Target, a bacterial DUF1801 domain-containing protein: MAENKTVKKNNSVEEFLGSVTDPMRKEQCLIINRMMEAITGRKAEMWGESIVGFGDYHYTYASGREGDFFRVGYAPRRQNLSIYIIAGFERYPDLMEKLGKYKTGKSCLYVNKLEDIDMNILSELIRRGFNHFEGIEIKDKTEPKNG

Starting binder, a 76-residue minibinder: EEIDDDDFFNAYMNIMFSVLYEKGLPPIFVNLSNKEDKEDVELTKEIYEKLLEKFSKYDKKQVDKLFEKIKKEFAQ

Predicted starting complex, target first:
């Protein structure tokens, strides 16, 4: 049996947000939380101790390991707000060009202030990123090279 | 002198995503404590080595402590 499932803590989101001491970061979290709930139609759930996630997908690796992961989410950090869109950003270059001022990793935006970005564009990124997993089977990309 | 916990966690997430995407694996949290799955062991080693490199100016014991903390957070 695979034990690599992501931990959810459903009833901890309110406690987690209550623990955010920086008023600006807390307000950012509340805004993003409402936006993601409205867009996804899903309830906010804790993933680990610091990530608030919305929706999920299930995947089984070729090894037989299986687990769940959230589709979109956020995490308040001391230096920025992390916004996770697991589908990534490579398929949405026009939206990324219009989004505003941010830094990015593979599936995470790092945003200092929400006013630095266009919230309508962010909303569309969240919608498209969330819906990427609807009705689409996620295939294992690690098929070995023959050789 | 001391590694910022948020910096470490952000680095972990970004490294994990990068390693998984490079291998064509969809993101799920790697079970860092699973010693029986060869893929999990190899992924855990690669992630840990990249974290050591990223935080190479700090005491290795700090990296180990924070990495153990992540292992506990996502253990089932």
């Amino acid at each position: 049996m695979a034990e690599n499932k992501t931990v959810k803590k459903n009833n901890s989101v309110e406690e987690f947000l209550g623990s955010v001491t920086d008023p600006m970061r807390k307000e950012q979290c509340l805004i993003i939380n409402r936006m993601m709930e409205a867009i996804t139609g899903r309830k906010a759930e804790m993933w680990g101790e610091s990530i608030v996630g919305f929706g999920d997908y299930h995947y089984t690796y070729a090894s037989g390991r299986e687990g769940d992961f959230f589709r979109v989410g956020y995490a308040p950090r001391r230096q920025n707000l992390s916004i996770y869109i697991i589908a990534g950003f490579e398929r949405y270059p026009d939206l990324m060009e219009k989004l505003g001022k941010y830094k990015t990793g593979k599936s995470c935006l790092y945003v200092n202030k929400l006013e630095d970005i266009d919230m309508n564009i962010l909303s569309e990124l969240i919608r498209r990123g969330f819906n990427h997993f609807e009705g689409i089977e996620i295939k294992d990309k690690t098929e070995p090279k023959n050789g | 002198e001391e590694i910022d916990d948020d910096d470490f966690f952000n680095a972990y997430m970004n490294i994990m995503f990068s390693v998984l995407y490079e291998k064509g694996l969809p993101p799920i949290f790697v079970n860092l404590s699973n010693k029986e799955d060869k893929e999990d062991v190899e992924l855990t080693k690669e992630i840990y080595e990249k974290l050591l490199e990223k935080f190479s100016k700090y005491d290795k014991k700090q990296v180990d402590k924070l990495f153990e903390k992540i292992k506990k957070e996502f253990a089932q």

The site spans several target strands and their loops. The binder's first helix runs from target Arg77 and Arg78 across Ile51, Tyr84 and Phe69 to Lys106. The following loop meets target Tyr57, Tyr59 and Tyr61, the second helix faces Arg65, and the third reaches Gly48 and Glu49.

All structures and effects described here are model predictions, plausible but not verified by measurement. Each mutant is made from, and compared with, the best design so far, called the baseline. Substitutions are always in the binder.

## Mutant 1

Ile28 to Gln is paired with Asp40 to Arg. Loop residue Ile28 lies against target Tyr61 and Arg65, and Asp40, in the second helix, forms a salt bridge with that arginine. The change seems to do nothing for predicted binding, and the baseline stays. Gln28 hydrogen-bonds to target Tyr61, while Arg40 brings a like charge near Arg65. Binder Asp37 takes over the salt bridge, so gains and losses may cancel.

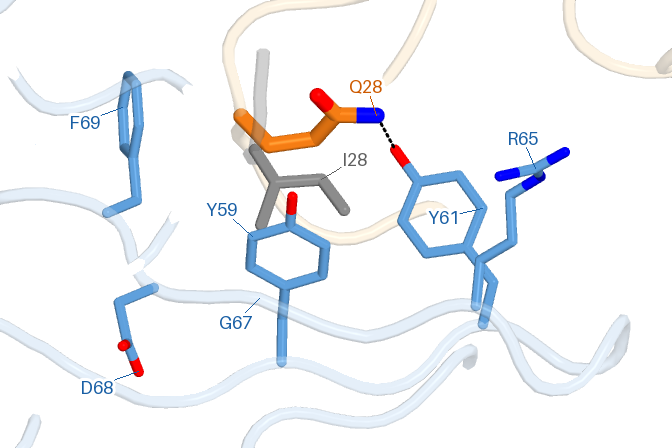
Binder Ile28 to Gln near target Tyr59, Tyr61 and Arg65, with the old side chain gray, the new one orange and target residues blue. The close-ups each come from a single predicted structure, whose polar contacts are dashed; the text goes by what most predictions agree on, which may be fewer bonds.

## Mutant 2

Gly24 to Pro accompanies Phe74 to Met. Loop residue Gly24 grazes target Lys141, and Phe74, in the third helix, rests on target Gly48. Think of the pair as a large downgrade to predicted binding. The model finds no reliable placement for this binder. Proline may forbid a turn that glycine allows, but neither substitution is tested alone.

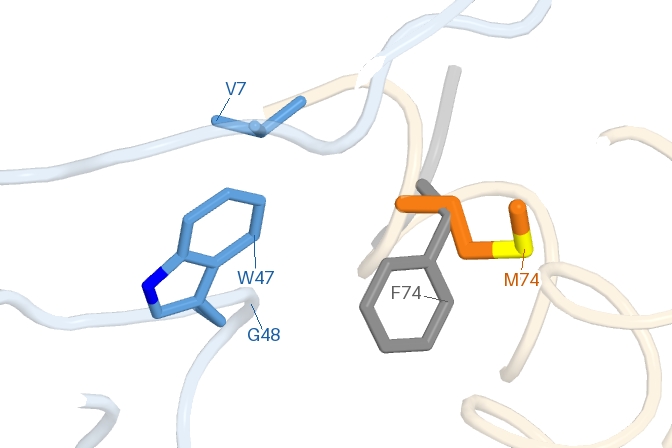
Binder Phe74 to Met, overlaid on the baseline pose, with target Val7, Trp47 and Gly48.

## Mutant 3

Asp6 and Ile28 both become Leu. Asp6, in the first helix, touches target Arg77 and holds Arg78 by a salt bridge and a hydrogen bond to its backbone. Ile28 contacts target Tyr61 and Arg65. The substitutions sharply reduce predicted affinity, leaving no credible bound structure. Leucine can make neither of the aspartate's polar bonds, a plausible cause, though position 28 may contribute.

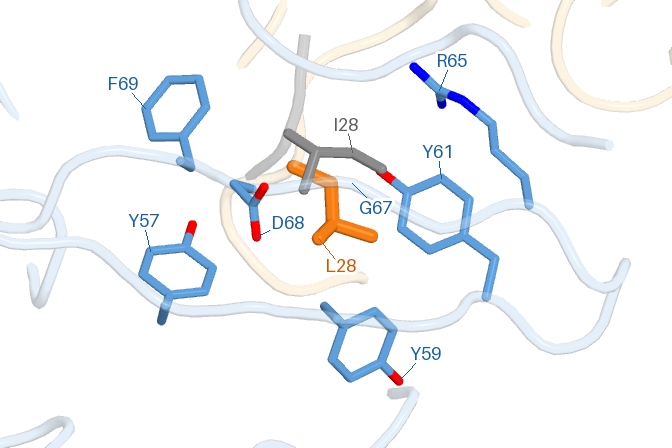
Binder Ile28 to Leu, overlaid on the baseline pose, with target Tyr59, Tyr61, Arg65 and Phe69.

## Mutant 4

Asn10 to Tyr comes with Leu25 to Ile. Asn10, in the first helix, touches target Tyr110, and loop residue Leu25 leans on target Tyr61. Relative to the baseline, the pair seems to disfavor complex formation. Tyr10 adds contact with target Arg77 and a hydrogen bond to Asn80, but Ile25 leaves Tyr61, and binder Phe17 separates from target Ile86. The lost nonpolar packing may outweigh the additions.

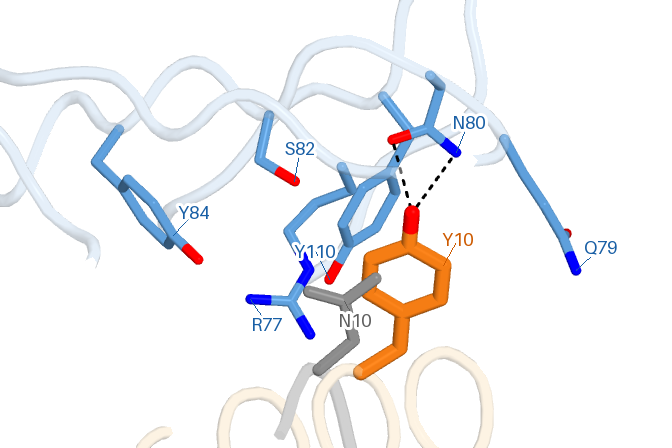
Binder Asn10 to Tyr with target Arg77, Asn80 and Tyr110.

## Mutant 5

Asp6 to Asn alters only the residue that touches target Arg77 and bonds to Arg78. The binder bearing Asn6 is predicted to stick far worse than the baseline. Contact with Arg77 survives, but both the salt bridge and the hydrogen bond to Arg78 disappear. Because asparagine is nearly the same size as aspartate, the negative charge is probably what matters.

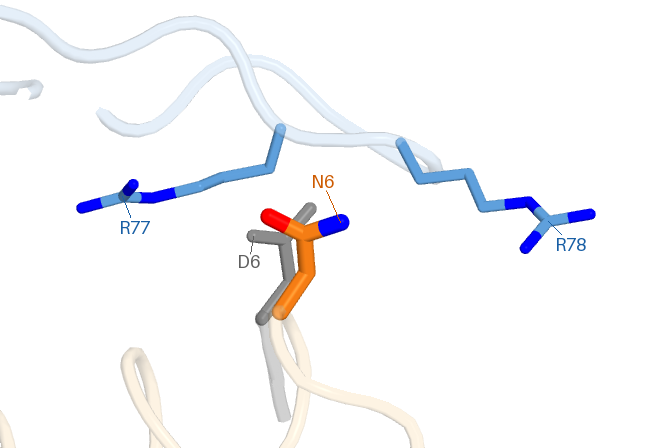
Binder Asp6 to Asn with target Arg77 and Arg78.

## Mutant 6

Asp40 to Glu lengthens the side chain that forms a salt bridge with target Arg65. This variant's engagement with the target likely intensifies, and it becomes the baseline. Glu40 keeps the bridge, and binder Ile28 gains contact with target Glu66. The extra methylene may let the charges meet more comfortably, although the contacts change too little to establish this.

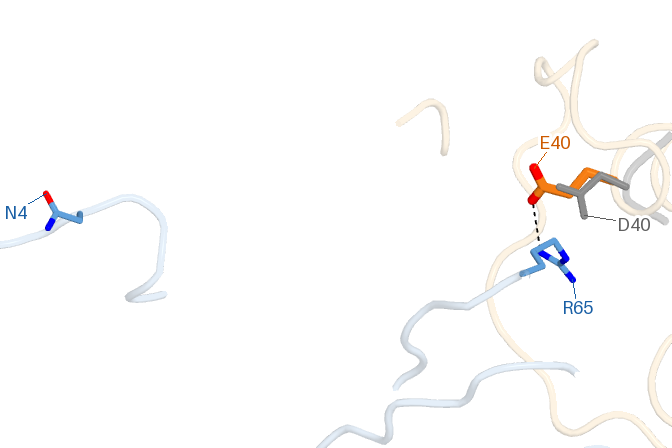
Binder Asp40 to Glu with target Asn4 and Arg65.

## Mutant 7

Gly24 to Gln is combined with Glu39 to Ile. Gly24 has no lasting target contact, while Glu39, in the second helix, lies on target Tyr61 and hydrogen-bonds to Ser63. The change seems to hurt predicted binding badly. Gln24 reaches target Lys141, but Ile39 loses the hydrogen bond and hardly meets Tyr61. Binder Asn14 and Phe17 also release target Lys106. Either the stiffer loop or the weaker contact at position 39 could be responsible.

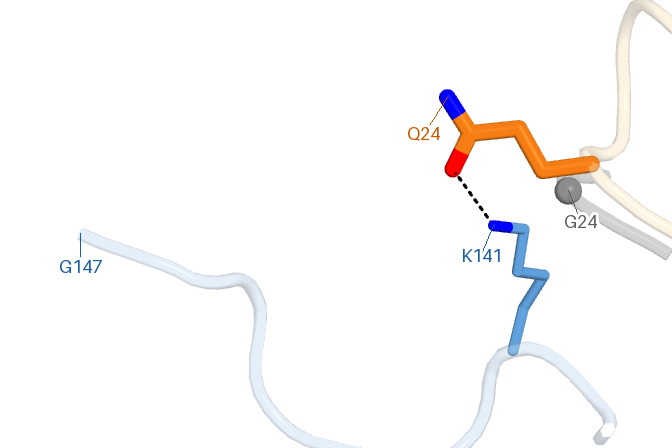
Binder Gly24 to Gln with target Lys141 and Gly147.

## Mutant 8

Phe29 to Asp joins Glu73 to His. Loop residue Phe29 sits among target Trp47, Phe69 and Phe70. Glu73, in the third helix, touches target Gly48 and Glu49, bonding to the latter's backbone despite their like charges. Think of this pair as a steep downgrade to modelled binding. His73 hydrogen-bonds to target Ser50 and Asp29 to target Thr6, but Asp29 keeps only Phe69 of the three rings. Putting a carboxylate in this aromatic pocket probably costs more than the new bonds return.

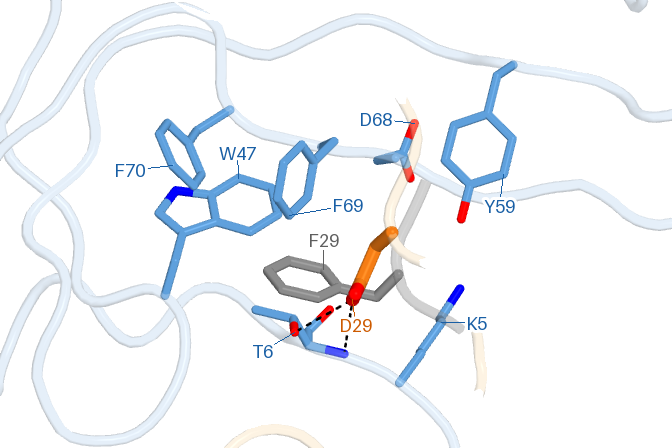
Binder Phe29 to Asp with target Thr6, Trp47, Phe69 and Phe70.

## Mutant 9

Pro27 to Asp replaces a loop residue whose ring contacts target Phe69 and Ile86 and whose backbone hydrogen-bonds to Tyr57. The substitution greatly reduces predicted affinity. The backbone bond persists, but both nonpolar contacts vanish, the binder shifts, and its Asp6 loses the salt bridge to target Arg78. Proline probably both covers a hydrophobic patch and fixes the loop's shape, jobs that suit aspartate poorly.

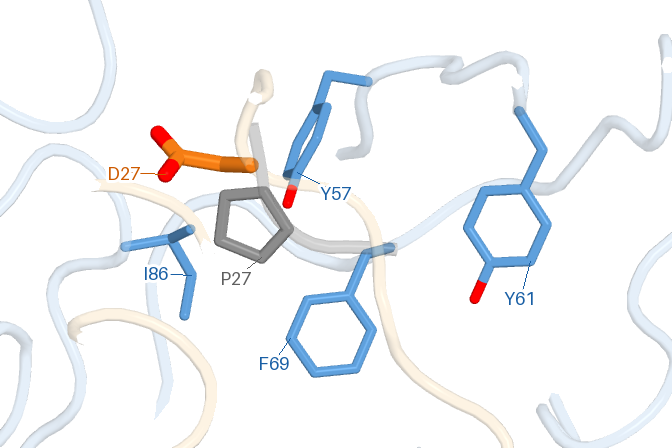
Binder Pro27 to Asp with target Tyr57, Phe69 and Ile86.

## Mutant 10

Phe9 to Tyr and Leu20 to Ala both fall in the first helix. Phe9 rests on target Ile51 and Arg77, while Leu20 only brushes target Tyr61. Relative to the baseline, the pair seems to disfavor binding. Tyr9 loses Ile51, Ala20 has no persistent target contact, and binder Pro27 loses its backbone bond to target Tyr57. The added hydroxyl may fit poorly, or the smaller alanine may give the loop less support.

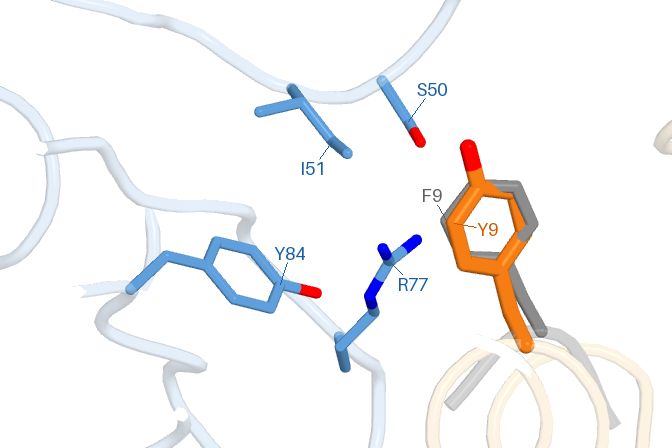
Binder Phe9 to Tyr with target Ile51, Arg77 and Tyr84.

## Mutant 11

Met13 to Gln changes a first-helix residue nestled against target Ile51 and Tyr84. The binder bearing Gln13 is expected to stick much worse than the baseline. Gln13 hydrogen-bonds to target Tyr84 and Tyr110 but leaves Ile51. The binder moves, weakening the contacts of its Asp6 and Phe9. The amide's preference for polar partners may draw the helix off its hydrophobic seat.

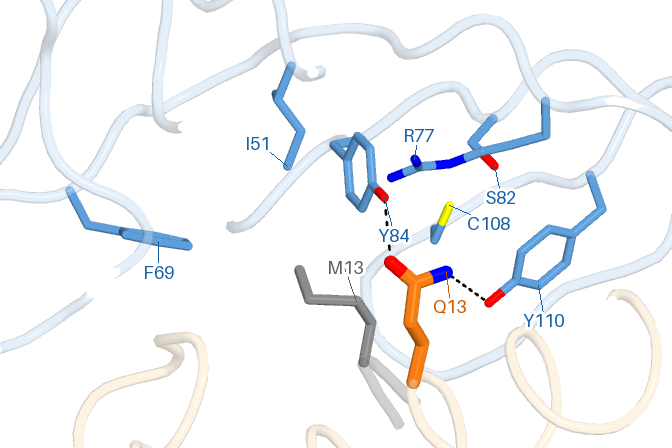
Binder Met13 to Gln with target Ile51, Tyr84 and Tyr110.

## Mutant 12

Ser18 to Pro is paired with Glu39 to Asp. Ser18, in the first helix, skims target Lys106, and Glu39 contacts target Tyr61 and Ser63. This variant's engagement with the target likely fades severely, and no dependable complex emerges. Proline lacks the backbone NH that a helix needs and may kink it, though the shorter reach of Asp39 could also matter.

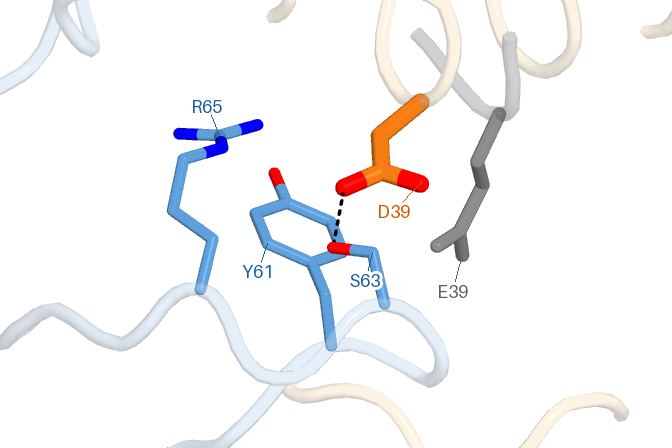
Binder Glu39 to Asp with target Tyr61, Ser63 and Arg65.

## Mutant 13

Tyr21 to Leu accompanies Ile28 to His. Tyr21, in the first helix, touches target Lys106 and hydrogen-bonds to Ser107 and the Ile86 backbone. Ile28 lies along target Tyr61, Arg65, Glu66 and Gly67. The change seems to help predicted binding, and both substitutions enter the baseline. Leu21 gives up the hydrogen bonds, while His28 settles against target Tyr59, Tyr61 and Phe69 and hydrogen-bonds to Tyr61. A polar ring plausibly suits this aromatic cluster, but the two effects cannot be separated here.

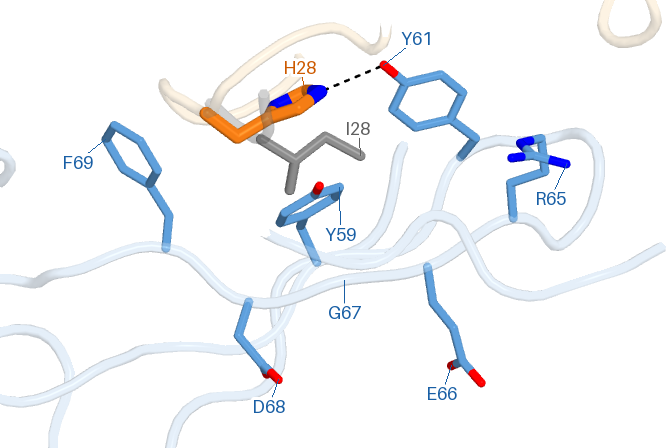
Binder Ile28 to His with target Tyr59, Tyr61, Arg65 and Phe69.

## Mutant 14

Asp6 to Met comes with Asn31 to Ser. Asp6 holds target Arg78 and touches Arg77, whereas loop residue Asn31 only grazes target Asn4 and Arg65. Think of the pair as a major downgrade to computed binding. The binder's position becomes uncertain. Losing the charge at position 6 is the likelier cause, since Asn6 alone is already very damaging in the model.

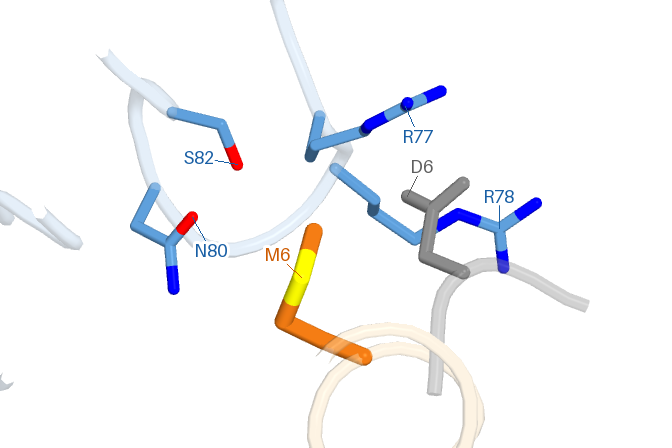
Binder Asp6 to Met with target Arg77 and Arg78.

## Mutant 15

Phe29 to Asn removes a ring that now contacts target Trp47, Ile51, Phe69 and Phe70. The substitution reduces predicted affinity. Asn29 touches only target Thr6 and Phe69, and the third helix loses contacts with target Val7 and Gly48. Even without a charge, a small polar side chain appears unable to fill this pocket.

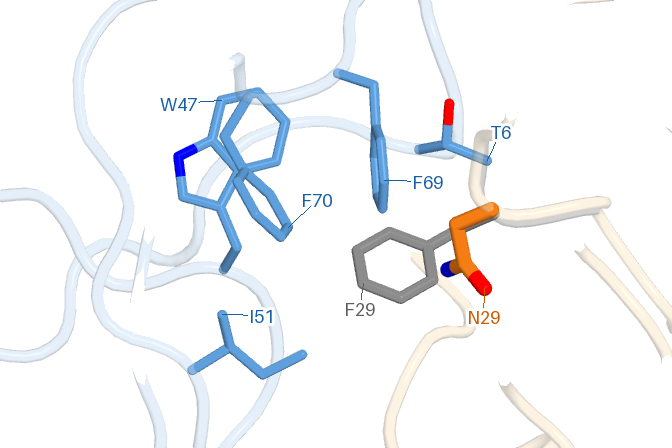
Binder Phe29 to Asn with target Thr6, Trp47, Ile51, Phe69 and Phe70.

## Mutant 16

Phe29 to Leu is combined with Glu39 to Phe. Phe29 occupies the pocket beside target Trp47. Glu39 lies on target Tyr61 and bonds to the Ala62 backbone, close to the acidic Asp140 and Glu143. Relative to the baseline, the pair seems to disfavor complex formation strongly, and the model settles on no trustworthy arrangement. Leucine may underfill the pocket, or Phe39 may be too bulky; no contacts are available to decide.

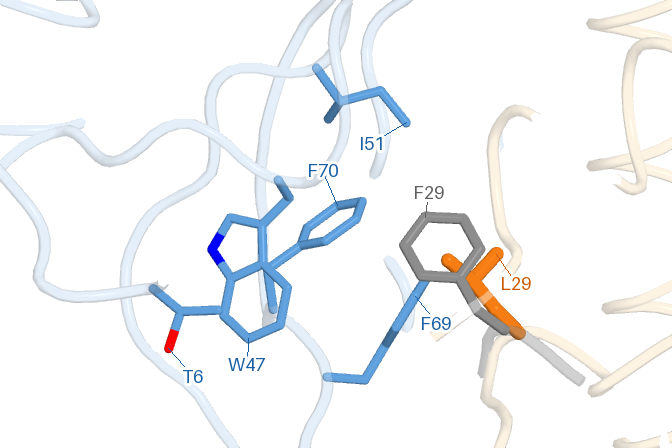
Binder Phe29 to Leu with target Trp47, Ile51, Phe69 and Phe70.

## Mutant 17

Asn31 to Asp joins Glu39 to Met. Asn31 sits at the fringe of target Asn4 and Arg65, while Glu39 contacts target Tyr61 and Ala62 near Asp140 and Glu143. The binder bearing both is predicted to stick better than the baseline, and replaces it. Asp31 forms a salt bridge with Arg65, and Met39 stays on Tyr61 without repelling the nearby acids. Either could account for the gain. Methionine's long, flexible chain may fit where Ile, Asp and Phe do not, although each was tested with a second substitution.

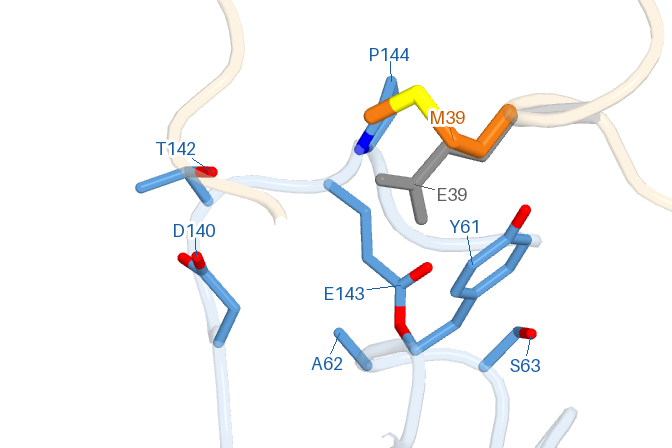
Binder Glu39 to Met with target Tyr61, Ala62, Asp140 and Glu143.

## Mutant 18

His28 to Gly removes the side chain that contacts target Tyr59, Tyr61 and Phe69 and hydrogen-bonds to Tyr61. This variant's engagement with the target likely fades, so His28 stays. Gly28 scarcely reaches the three rings, and its neighbors Pro26 and Phe29 lose target Tyr57 and Ile51, respectively. The histidine appears to contribute directly, and glycine may also loosen the loop.

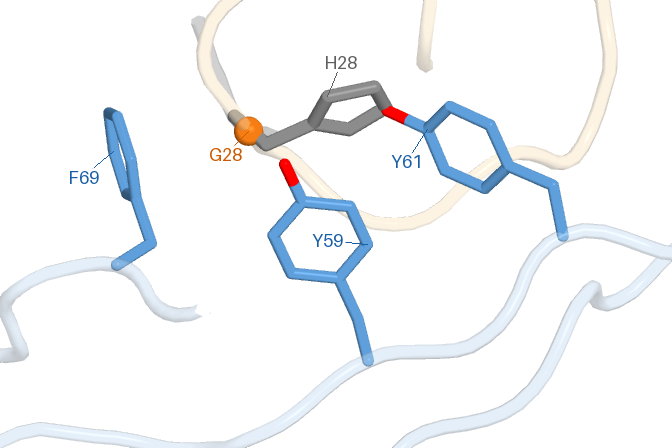
Binder His28 to Gly with target Tyr59, Tyr61 and Phe69.

## Final design

The best design is mutant 17, which carries Tyr21 to Leu, Ile28 to His, Asn31 to Asp, Glu39 to Met and Asp40 to Glu. It is predicted to bind far better than the starting binder, with a confidently modelled interface.

Final sequence: EEIDDDDFFNAYMNIMFSVLLEKGLPPHFVDLSNKEDKMEVELTKEIYEKLLEKFSKYDKKQVDKLFEKIKKEFAQ

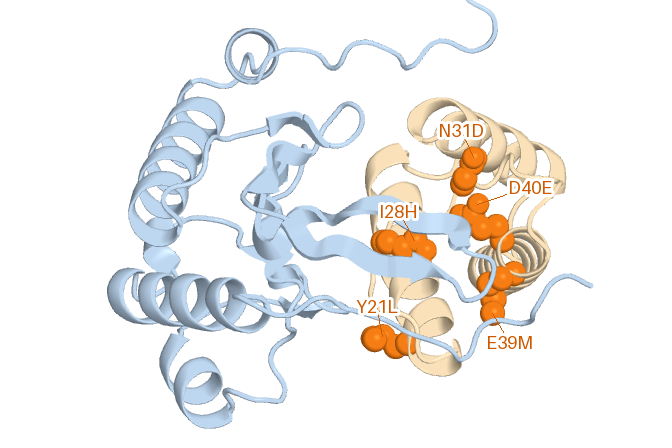
The final complex, with the target pale blue, the binder pale orange and side chains that differ from the start as orange spheres.

## What the target wants

The predictions favor a hydrophobic center flanked by acids that meet target arginines. Binder Asp6 pairs with target Arg78, and every neutral replacement tried fares much worse. At target Arg65, binder Glu40 is preferred to Asp, and Asp31 adds another salt bridge.

Between these anchors, the model favors nonpolar side chains: binder Met13 on target Tyr84, Pro27 on Phe69 and Ile86, and Phe29 among Trp47, Ile51, Phe69 and Phe70. Position 28 does well with histidine, which both packs against and hydrogen-bonds to target Tyr61. Evidence for keeping binder Phe9, Gly24 and Leu25, and for a flexible, uncharged Met39, is weaker because it comes from paired substitutions. Binder Phe17 contacts target Phe69, Ile86 and Lys106 but is never varied.

The predictions argue against removing the charge at position 6, placing polar residues at 13, 27 or 29, stripping the side chain from 28 and, more tentatively, putting proline within the first helix. New hydrogen bonds do not appear to repay the loss of hydrophobic packing at the center of this site.